Q: Which surface of the target does this antibody Fv cover? Here are the sequences.

The PLAT domain of rat lipoxygenase ALOX15B: AKFRVRVSTGEACGAGTWDKVSVSIVGTHGESPLVPLDHLGKEFSAGAEEDFEVTLPQDVGTVLMLRIHKAPPEAPLPLLSFPPDAWYCRWFELEWLPGAALRFPCYQWLEGAGELVLREGAAK

The starting design: VH: EVQLVQSGAEVKKPGESLKISCKGSGYTFTRSFIGWVRQMPGKGLEWMGIIQFFRSQTRYSPSFQGQVTISADKSITTAYLQWSSLKASDTAMYYCARVDDEDEPFYWGQGTLVTVSS VL: DIVMTQTPLSSPVTLGQPASISCRSSQSLLDKDGINLLSWLQQRPGQPPRLLIYDASTRFSGVPDRFSGSGAGTDFTLKISRVEAEDVGVYYCMQLGDVPVTFGGGTKVEIK

Co-folded model of the target and the binder:
């Protein structure tokens, strides 16, 4: 299955993240593997709204939740290894058909590395 | 093409402060790191530290921790190396080097000669 | 700190003849992916260092193929197959396997 994932980062100074962000899609038929949200030029900068294409190997059925994972990137060199930073995530949006989108409100700081589960909200 | 242009040579007396610069161009610096390297006269190379532009986070070599301040101004793609009180032993050539988190490991600036003498 | 021992200290070479520079680290420079985190730098007289070889054996863009790197773990070699006049300068190995980054003491290549 193919999805468009849109991610909104807060506008406050320091809201962006250098860390790697990954998502898994939880549906009625199970949970997908974690998929890194990576494309040429992505930055998760303050105020950004960025789109990612996610292709799942298996059908998850009706989408129920998103699992968000944030961790420091693997550094190719030890001198580039820095601690995880904080990220203010406003929301995720998941779309698999034009005009058929689900919004997942977050509106919180993800401080450091960790994982968060988001449920669909009414704010579209 | 990547270019790193450092500020000009400095002649200072012990106890004076100094801030030298390294301006980058020809690349997007939000994903870049700038390292600083010292070369004392007639000697080899010494790594001083590195700064990540995205959040202005720094790492210092233990030998230089507390001796210098590394900082950056990403709006003008410039990194800085700063002393609050120079010593004669700070006389050296100072190089900046760009380090990338991808495939382009090192580009070097032209160097800034700092001379500290009474 | 990883200690880098570089030999020889000086390598006078006849034009067109080979030169070989050795670098030994106090600890293995092999990372978890099998990459040897060792670079070779050239510093011509009056110039900044420039990168020649990274990952022990990969030539950087624009570096002539007469420069080659080899070795693994703790023992590494830079070779210049046919020394040219522009190859005069000081060569350093640089380890990126652990912080702080450390360098060999340098090898001066000069024409006899």
């Amino acid at each position: 299955a193919k999805f468009r994932v849109r991610v909104s980062t807060g506008e406050a100074c320091g809201a962006g993240t250098w860390d790697k962000v990954s998502v898994s899609i939880v549906g009625t038929h199970g949970e997908s593997p974690l998929v890194p949200l990576d494309h040429l030029g992505k930055e998760f900068s303050a105020g950004a709204e960025e789109d990612f294409e996610v292709t799942l190997p298996q059908d998850v059925g009706t989408v129920l939740m998103l699992r968000i994972h944030k961790a420091p990137p693997e550094a190719p060199l030890p001198l580039l290894s820095f601690p995880p930073d904080a990220w203010y995530c406003r929301w995720f949006e998941l779309e698999w058909l034009p005009g058929a989108a689900l919004r997942f409100p977050c509106y919180q700081w993800l401080e450091g590395a960790g994982e968060l589960v988001l449920r669909e909200g009414a704010a579209k | 093409e990547v270019q790193l242009v450092q500020s000009g040579a400095e002649v200072k007396k012990p106890g004076e402060s100094l801030k030298i610069s390294c301006k980058g161009s020809g690349y997007t610096f939000t994903r870049s790191f700038i390292g600083w390297v010292r070369q004392m006269p007639g000697k080899g190379l010494e790594w001083m530290g590195i700064i990540q532009f995205f959040r202005s986070q720094t790492r210092y070599s233990p030998s230089f921790q507390g001796q210098v301040t590394i900082s950056a101004d990403k709006s003008i793609t410039t990194a800085y190396l700063q002393w609050s009180s120079l010593k004669a032993s700070d006389t050296a050539m100072y190089y900046c080097a760009r380090v990338d988190d991808e495939d382009e490991p090192f580009y070097w600036g032209q160097g800034t000669l700092v001379t500290v003498s009474s | 700190d990883i200690v880098m021992t570089q030999t020889p200290l000086s390598s006078p070479v006849t034009l067109g003849q080979p030169a070989s520079i050795s670098c030994r680290s106090s600890q293995s420079l092999l990372d978890k992916d099998g990459i040897n985190l060792l670079s070779w730098l050239q510093q011509r007289p009056g110039q900044p260092p420039r990168l020649l070889i990274y990952d022990a054996s990969t030539r950087f863009s624009g570096v002539p193929d007469r420069f080659s790197g080899s070795g693994a773990g703790t023992d590494f070699t830079l070779k210049i197959s046919r020394v040219e006049a522009e190859d005069v300068g000081v060569y350093y190995c640089m380890q990126l396997g652990d912080v702080p980054v450390t360098f060999g003491g340098g090898t001066k290549v000069e024409i006899k």

A: It covers a hydrophobic stretch from L77 to F82, the neighboring W18, and nearby loop backbone. Binder residues carry VH or VL, unprefixed residues are the target's, and numbering is sequential along each chain. All structures and outcomes here are computed, with no measurement behind them.

Q: What does the first step, VH F54->T + VH Q57->N + VL G97->Y, do?

A: VH F54 lies against G16, T17 and W18, VH Q57 meets F82, and VL G97 grazes P78. Predicted affinity decreases, so the start remains the current lead. No reliable pose emerges; lost aromatic packing may contribute.

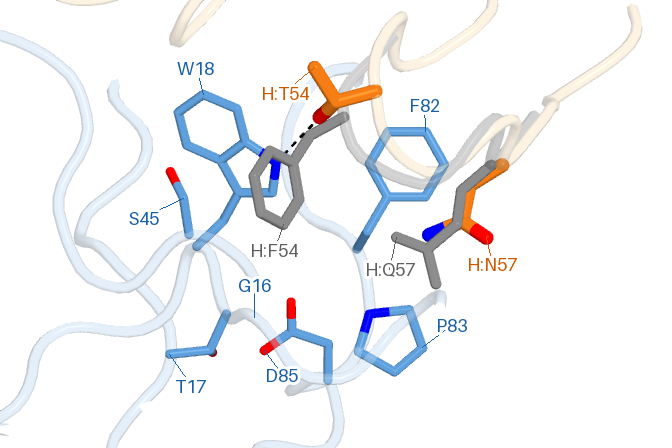
VH F54->T + VH Q57->N near W18 and F82, with old side chains gray, new ones orange and target residues blue. Only one of the repeated predictions is pictured each time, with dashes for its possible hydrogen bonds; the text goes by what most predictions agree on, which may be fewer bonds.

Q: And VH I50->W + VH F54->N + VH R55->M?

A: VH I50 touches L79 and VH F54 covers W18, while VH R55 pairs with D85 and hydrogen-bonds to the G14, G16 and A86 backbone. This is computed to be strongly unfavorable. The pose is uncertain, but methionine cannot donate those bonds, a plausible cost.

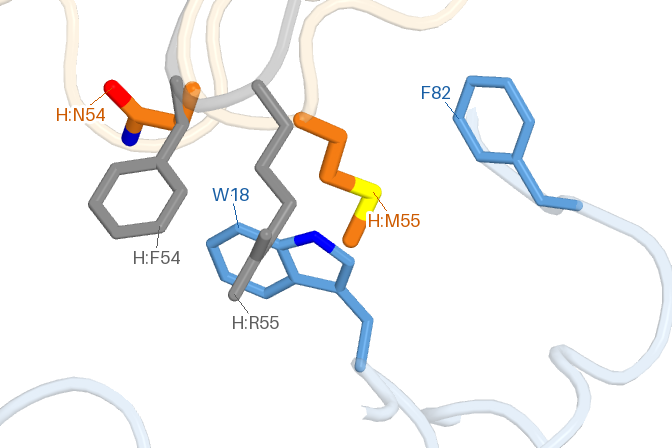
VH R55->M + VH F54->N near W18 and F82, with the old binder superimposed on the new pose.

Q: What about VH Q57->R + VH V99->Y + VH D101->L?

A: VH Q57 meets F82, VH V99 meets L80, and VH D101 only brushes W18, P76 and L80. Predicted affinity increases, making this the current lead. VH R57 adds a hydrogen bond to the P83 backbone, VH Y99 keeps L80, and VH L101 settles against W18, P73, A75 and L80. Leucine probably suits that greasy patch better than a carboxylate, though no change is isolated.

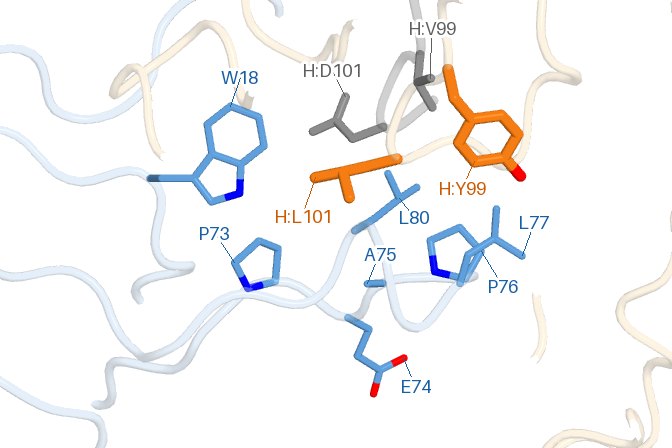
VH D101->L + VH V99->Y beside W18, P73 and L80.

Q: How does VH R31->Y + VH Y99->I + VH D103->Q fare?

A: VH R31 grazes W18, VH Y99 contacts L80, and VH D103 has no lasting partner. Predicted affinity is essentially unchanged, and the current lead stays. VH Y31 reaches W18 and P73, VH I99 keeps L80, and VH Q103 finds P76, but VL V99 loses P78, perhaps offsetting the gains.

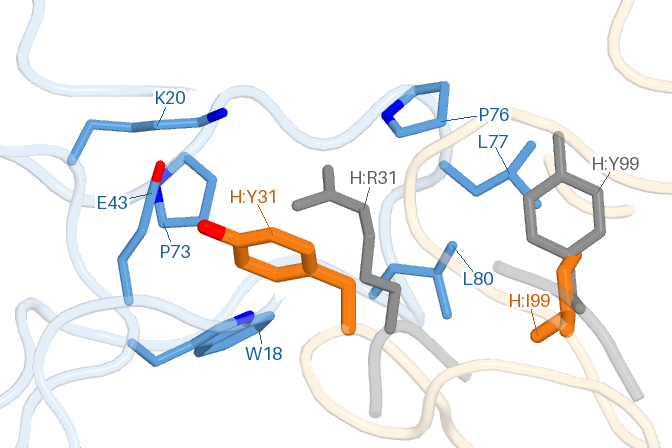
VH R31->Y + VH Y99->I near W18, P73 and L80.

Q: What follows from VH F53->P + VH R55->K + VL V101->P?

A: VH F53 makes no stable contact, VH R55 holds the G14, G16 and A86 backbone plus D85, and VL V101 touches L79. Predicted affinity increases greatly, and all three are kept. VH K55 retains the backbone bonds, resting against D85 without the salt bridge. VL P101 keeps L79, VH P53 stays clear, and VH F54 gains S45. Such modest shifts explain little; the prolines might stiffen their loops usefully.

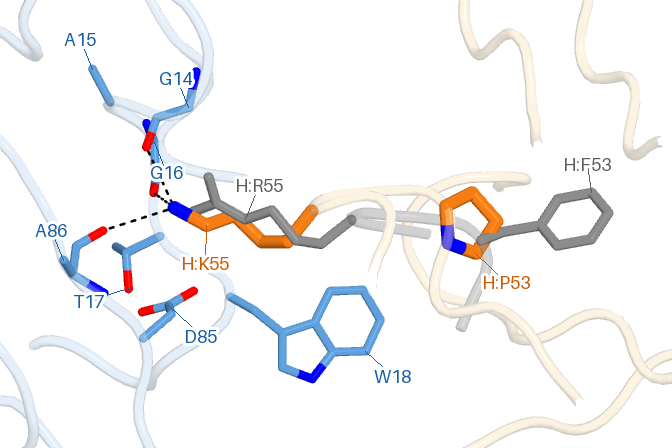
VH R55->K + VH F53->P near G14, G16, D85 and A86.

Q: And VH R57->M + VH Y99->M + VH D100->F?

A: VH R57 engages F82 and P83, VH Y99 now spans L79 and L80, and VH D100 skims L80. The step is computed to be very unfavorable. The methionines lose the P83 bond and L79 contact, likely costs, while VH F100 gains nothing.

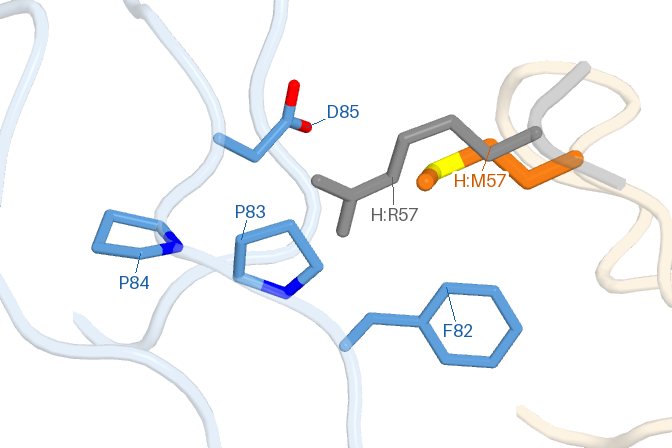
VH R57->M beside F82 and P83.

Q: What of VH Q52->N + VH L101->F + VH E102->D?

A: VH Q52 touches W18, VH L101 occupies the patch beside it, and VH E102 lacks a steady partner. Predicted affinity holds level, so nothing is kept. VH F101 adds E74 and P76, possibly balanced by contacts lost elsewhere with S45, L79 and D85.

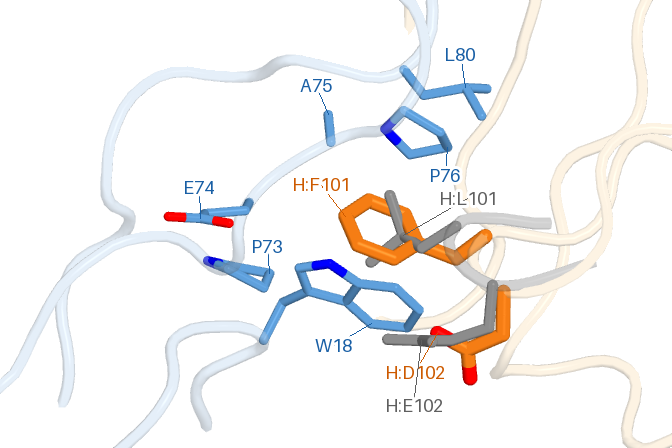
VH L101->F + VH E102->D near W18 and P73 through P76.

Q: How about VH Q52->N + VH L101->Y + VH F106->H?

A: The first two touch W18, and VH F106 touches L77. Predicted affinity scarcely moves, leaving the current lead in place. VH Y101 hydrogen-bonds to the P73, E74 and A75 backbone, but VH H106 releases L77 and bonds to E43 and L79 disappear elsewhere. These effects may cancel.

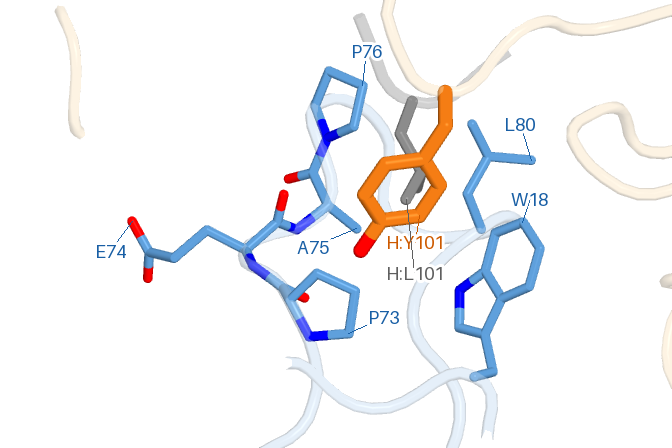
VH L101->Y beside P73, E74 and A75.

Q: What happens with VH S32->M + VH F33->E + VH L101->Y?

A: VH S32 brushes W18, VH F33 sits against W18, L80 and F82, and VH L101 shares W18 and L80. Predicted affinity decreases sharply. No dependable pose results, but a charge in that hydrophobic cluster is the likeliest problem.

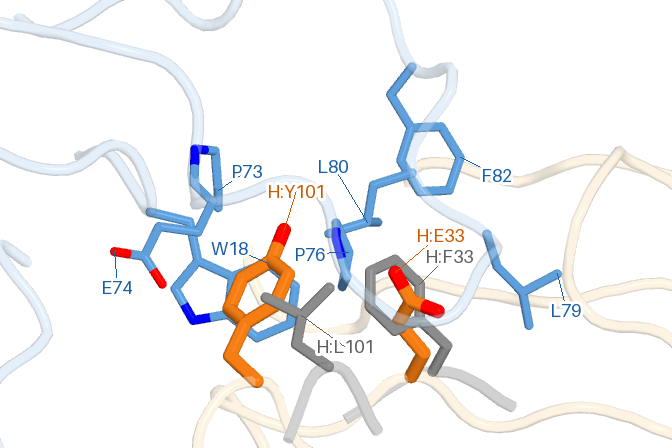
VH L101->Y + VH F33->E near W18, L80 and F82.

Q: And VH T28->S + VH R57->Y + VH L101->Y?

A: VH T28 grazes E43, VH R57 holds F82 and P83, and VH L101 covers its patch. The combination is computed to be unfavorable. The new residues hydrogen-bond to E43, D85 and the L80 backbone respectively, yet losing the P83 bond may outweigh that.

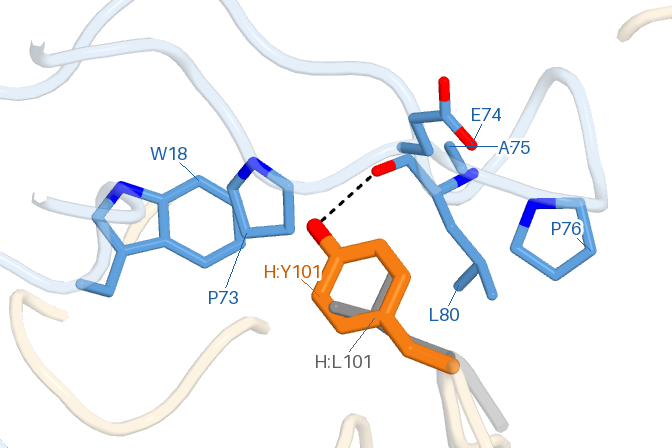
VH L101->Y near W18, P76 and L80.

Q: What does VH R57->Y + VH L101->Y + VH E102->D give?

A: VH R57 bonds to P83, VH L101 adjoins W18, and VH E102 is unengaged. Predicted affinity decreases. VH Y101 bonds to the L80 backbone, while VH Y57 touches F82 and P83 without a hydrogen bond, suggesting that packing alone cannot replace arginine.

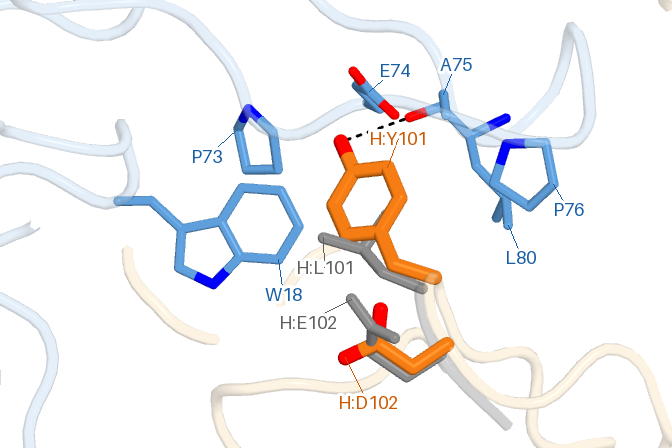
VH L101->Y + VH E102->D near W18, P73 and L80.

Q: How does VH R31->K + VH F33->Y + VH R59->V compare?

A: VH R31 makes only glancing contacts, VH F33 meets W18, L80 and F82, and VH R59 bonds to the P78, L79 and S81 backbone. These changes are computed to be unfavorable. VH Y33 adds an L80 backbone bond and VH V59 touches F82, probably too little to repay arginine's lost bonds.

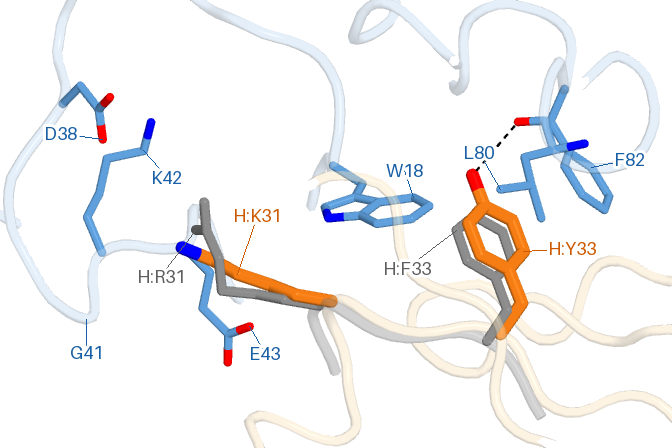
VH F33->Y + VH R31->K near W18, K42, L80 and F82.

Q: What about VH R57->Y + VL L37->I + VL G97->W?

A: VH R57 holds F82 and P83, VL L37 rests on L77, and VL G97 skims P78. There is a decrease in predicted affinity. VH Y57 trades the P83 bond for one to D85, VL I37 hardly reaches L77, and VL W97 adds nothing. Either weakened site could matter.

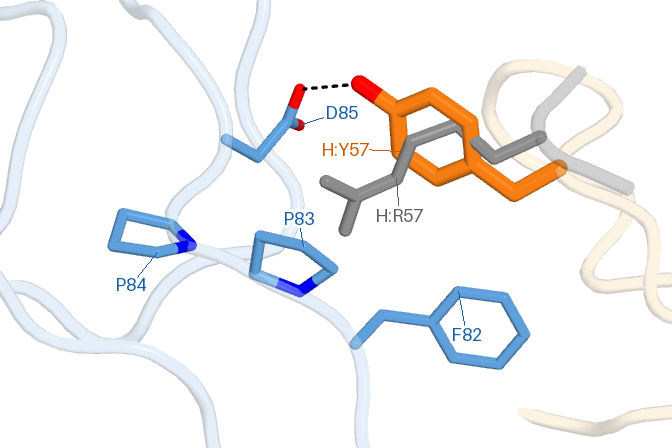
VH R57->Y beside F82, P83 and D85.

Q: And VH Q52->N + VH R57->Y + VH L101->Y?

A: VH Q52 and VH L101 contact W18, and VH R57 contacts F82 and P83. Predicted affinity decreases steeply. The tyrosines bond to D85 and L80, but the P83 bond goes, VH N52 only grazes W18, and packing on L77 and L79 thins. That wider loosening may explain the size of the drop.

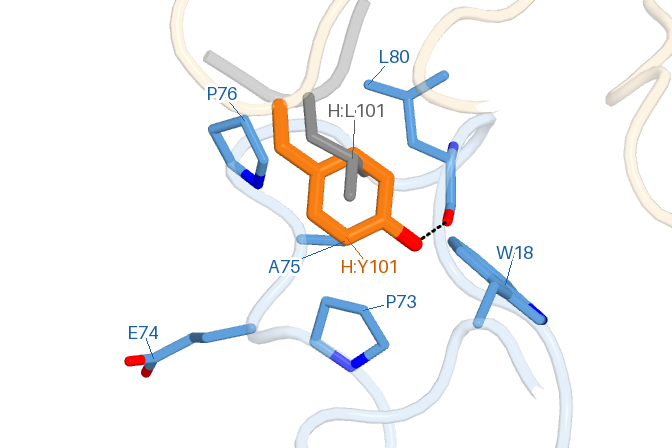
VH L101->Y near W18, A75 and L80.

Q: What comes of VH S56->G + VH L101->Y + VH D103->E?

A: Only VH L101 has steady contacts, with W18, P73, A75 and L80. Predicted affinity increases slightly, and this becomes the current lead. VH Y101 extends to E74 and P76 and bonds to the P73, E74 and A75 backbone; the other two remain unengaged. Tyrosine plausibly helps a little when the surrounding contacts survive, though its companions may contribute.

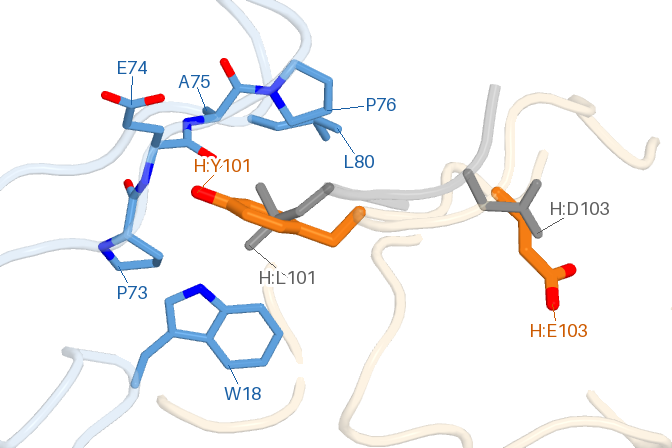
VH L101->Y + VH D103->E near P73, E74 and A75.

Q: How about VH R31->L + VH Q52->Y + VL L96->F?

A: VH R31 brushes W18 and K42, VH Q52 meets W18 and F82, and VL L96 meets L77. This step is computed to be highly unfavorable. Without a trustworthy pose, crowding by the two rings is only a guess.

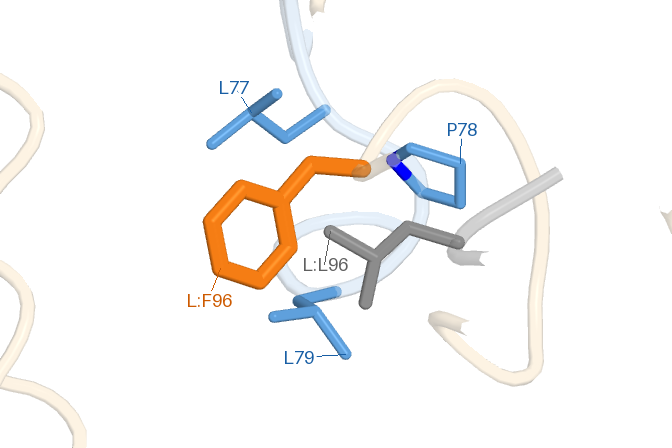
VL L96->F beside L77, P78 and L79.

Q: And VH T28->S + VH R57->Y + VH Y99->F?

A: VH T28 skims E43, VH R57 holds F82 and P83, and VH Y99 spans L79 and L80. Predicted affinity decreases greatly. Bonds to E43 and D85 form, but the P83 bond goes, VH F99 misses L79, and VH Y101 loses its P73 and E74 bonds. Those losses probably dominate.

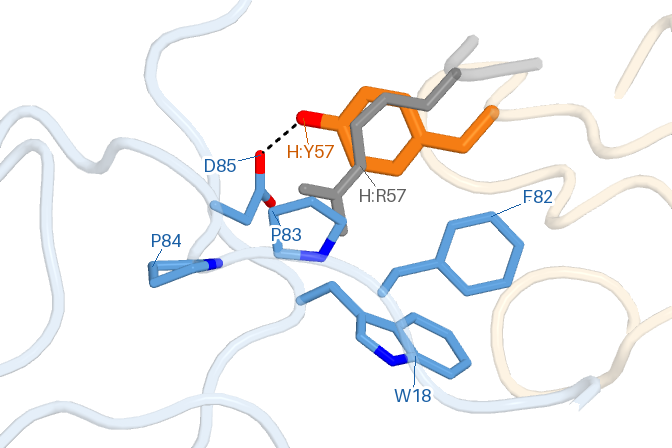
VH R57->Y near W18, F82, P83 and D85.

Q: Which design is best overall?

A: The one from step fifteen, whose predicted affinity is far above the start's. It carries VH F53->P + VH R55->K + VH S56->G + VH Q57->R + VH V99->Y + VH D101->Y + VH D103->E + VL V101->P.

Its sequence is: VH: EVQLVQSGAEVKKPGESLKISCKGSGYTFTRSFIGWVRQMPGKGLEWMGIIQPFKGRTRYSPSFQGQVTISADKSITTAYLQWSSLKASDTAMYYCARYDYEEEPFYWGQGTLVTVSS VL: DIVMTQTPLSSPVTLGQPASISCRSSQSLLDKDGINLLSWLQQRPGQPPRLLIYDASTRFSGVPDRFSGSGAGTDFTLKISRVEAEDVGVYYCMQLGDVPPTFGGGTKVEIK

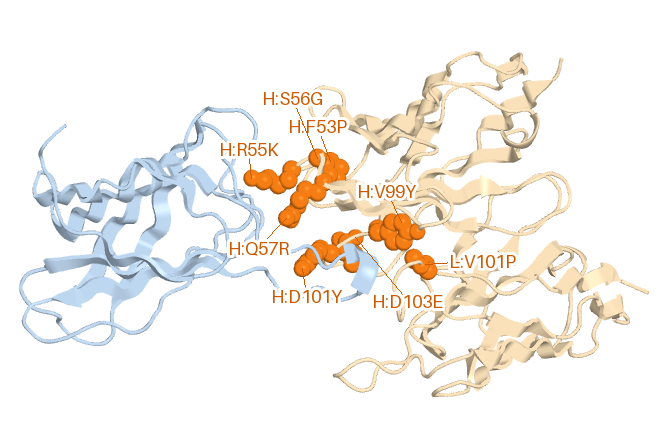
The whole final complex, with the target pale blue, the binder pale orange and side chains differing from the start as orange spheres.

Q: What does this target want from a binder?

A: The predictions favor hydrophobic packing bordered by hydrogen bonds to the target's backbone. Aromatic VH F33, VH F54 and VH Y101 surround W18, alongside VH Q52. VH Y99 covers L79 and L80, while nonpolar VH W47, VH I50, VL L37, VL L96, VL V99 and VL P101 enclose L77 through L79. The backbone bonds come from the long basic side chains of VH K55, VH R57 and VH R59, and from VH Y101. Prolines at VH 53 and VL 101 accompany VH K55 in the largest computed gain.

Because the changes come in groups, individual preferences remain inferences. The predictions argue against an acid at VH 33, small polar residues at VH 54, losing the basic donors, and added bulk at VH 50, VH 52 or VL 96. Every step replacing VH R57 is computed to be unfavorable, even when new contacts appear.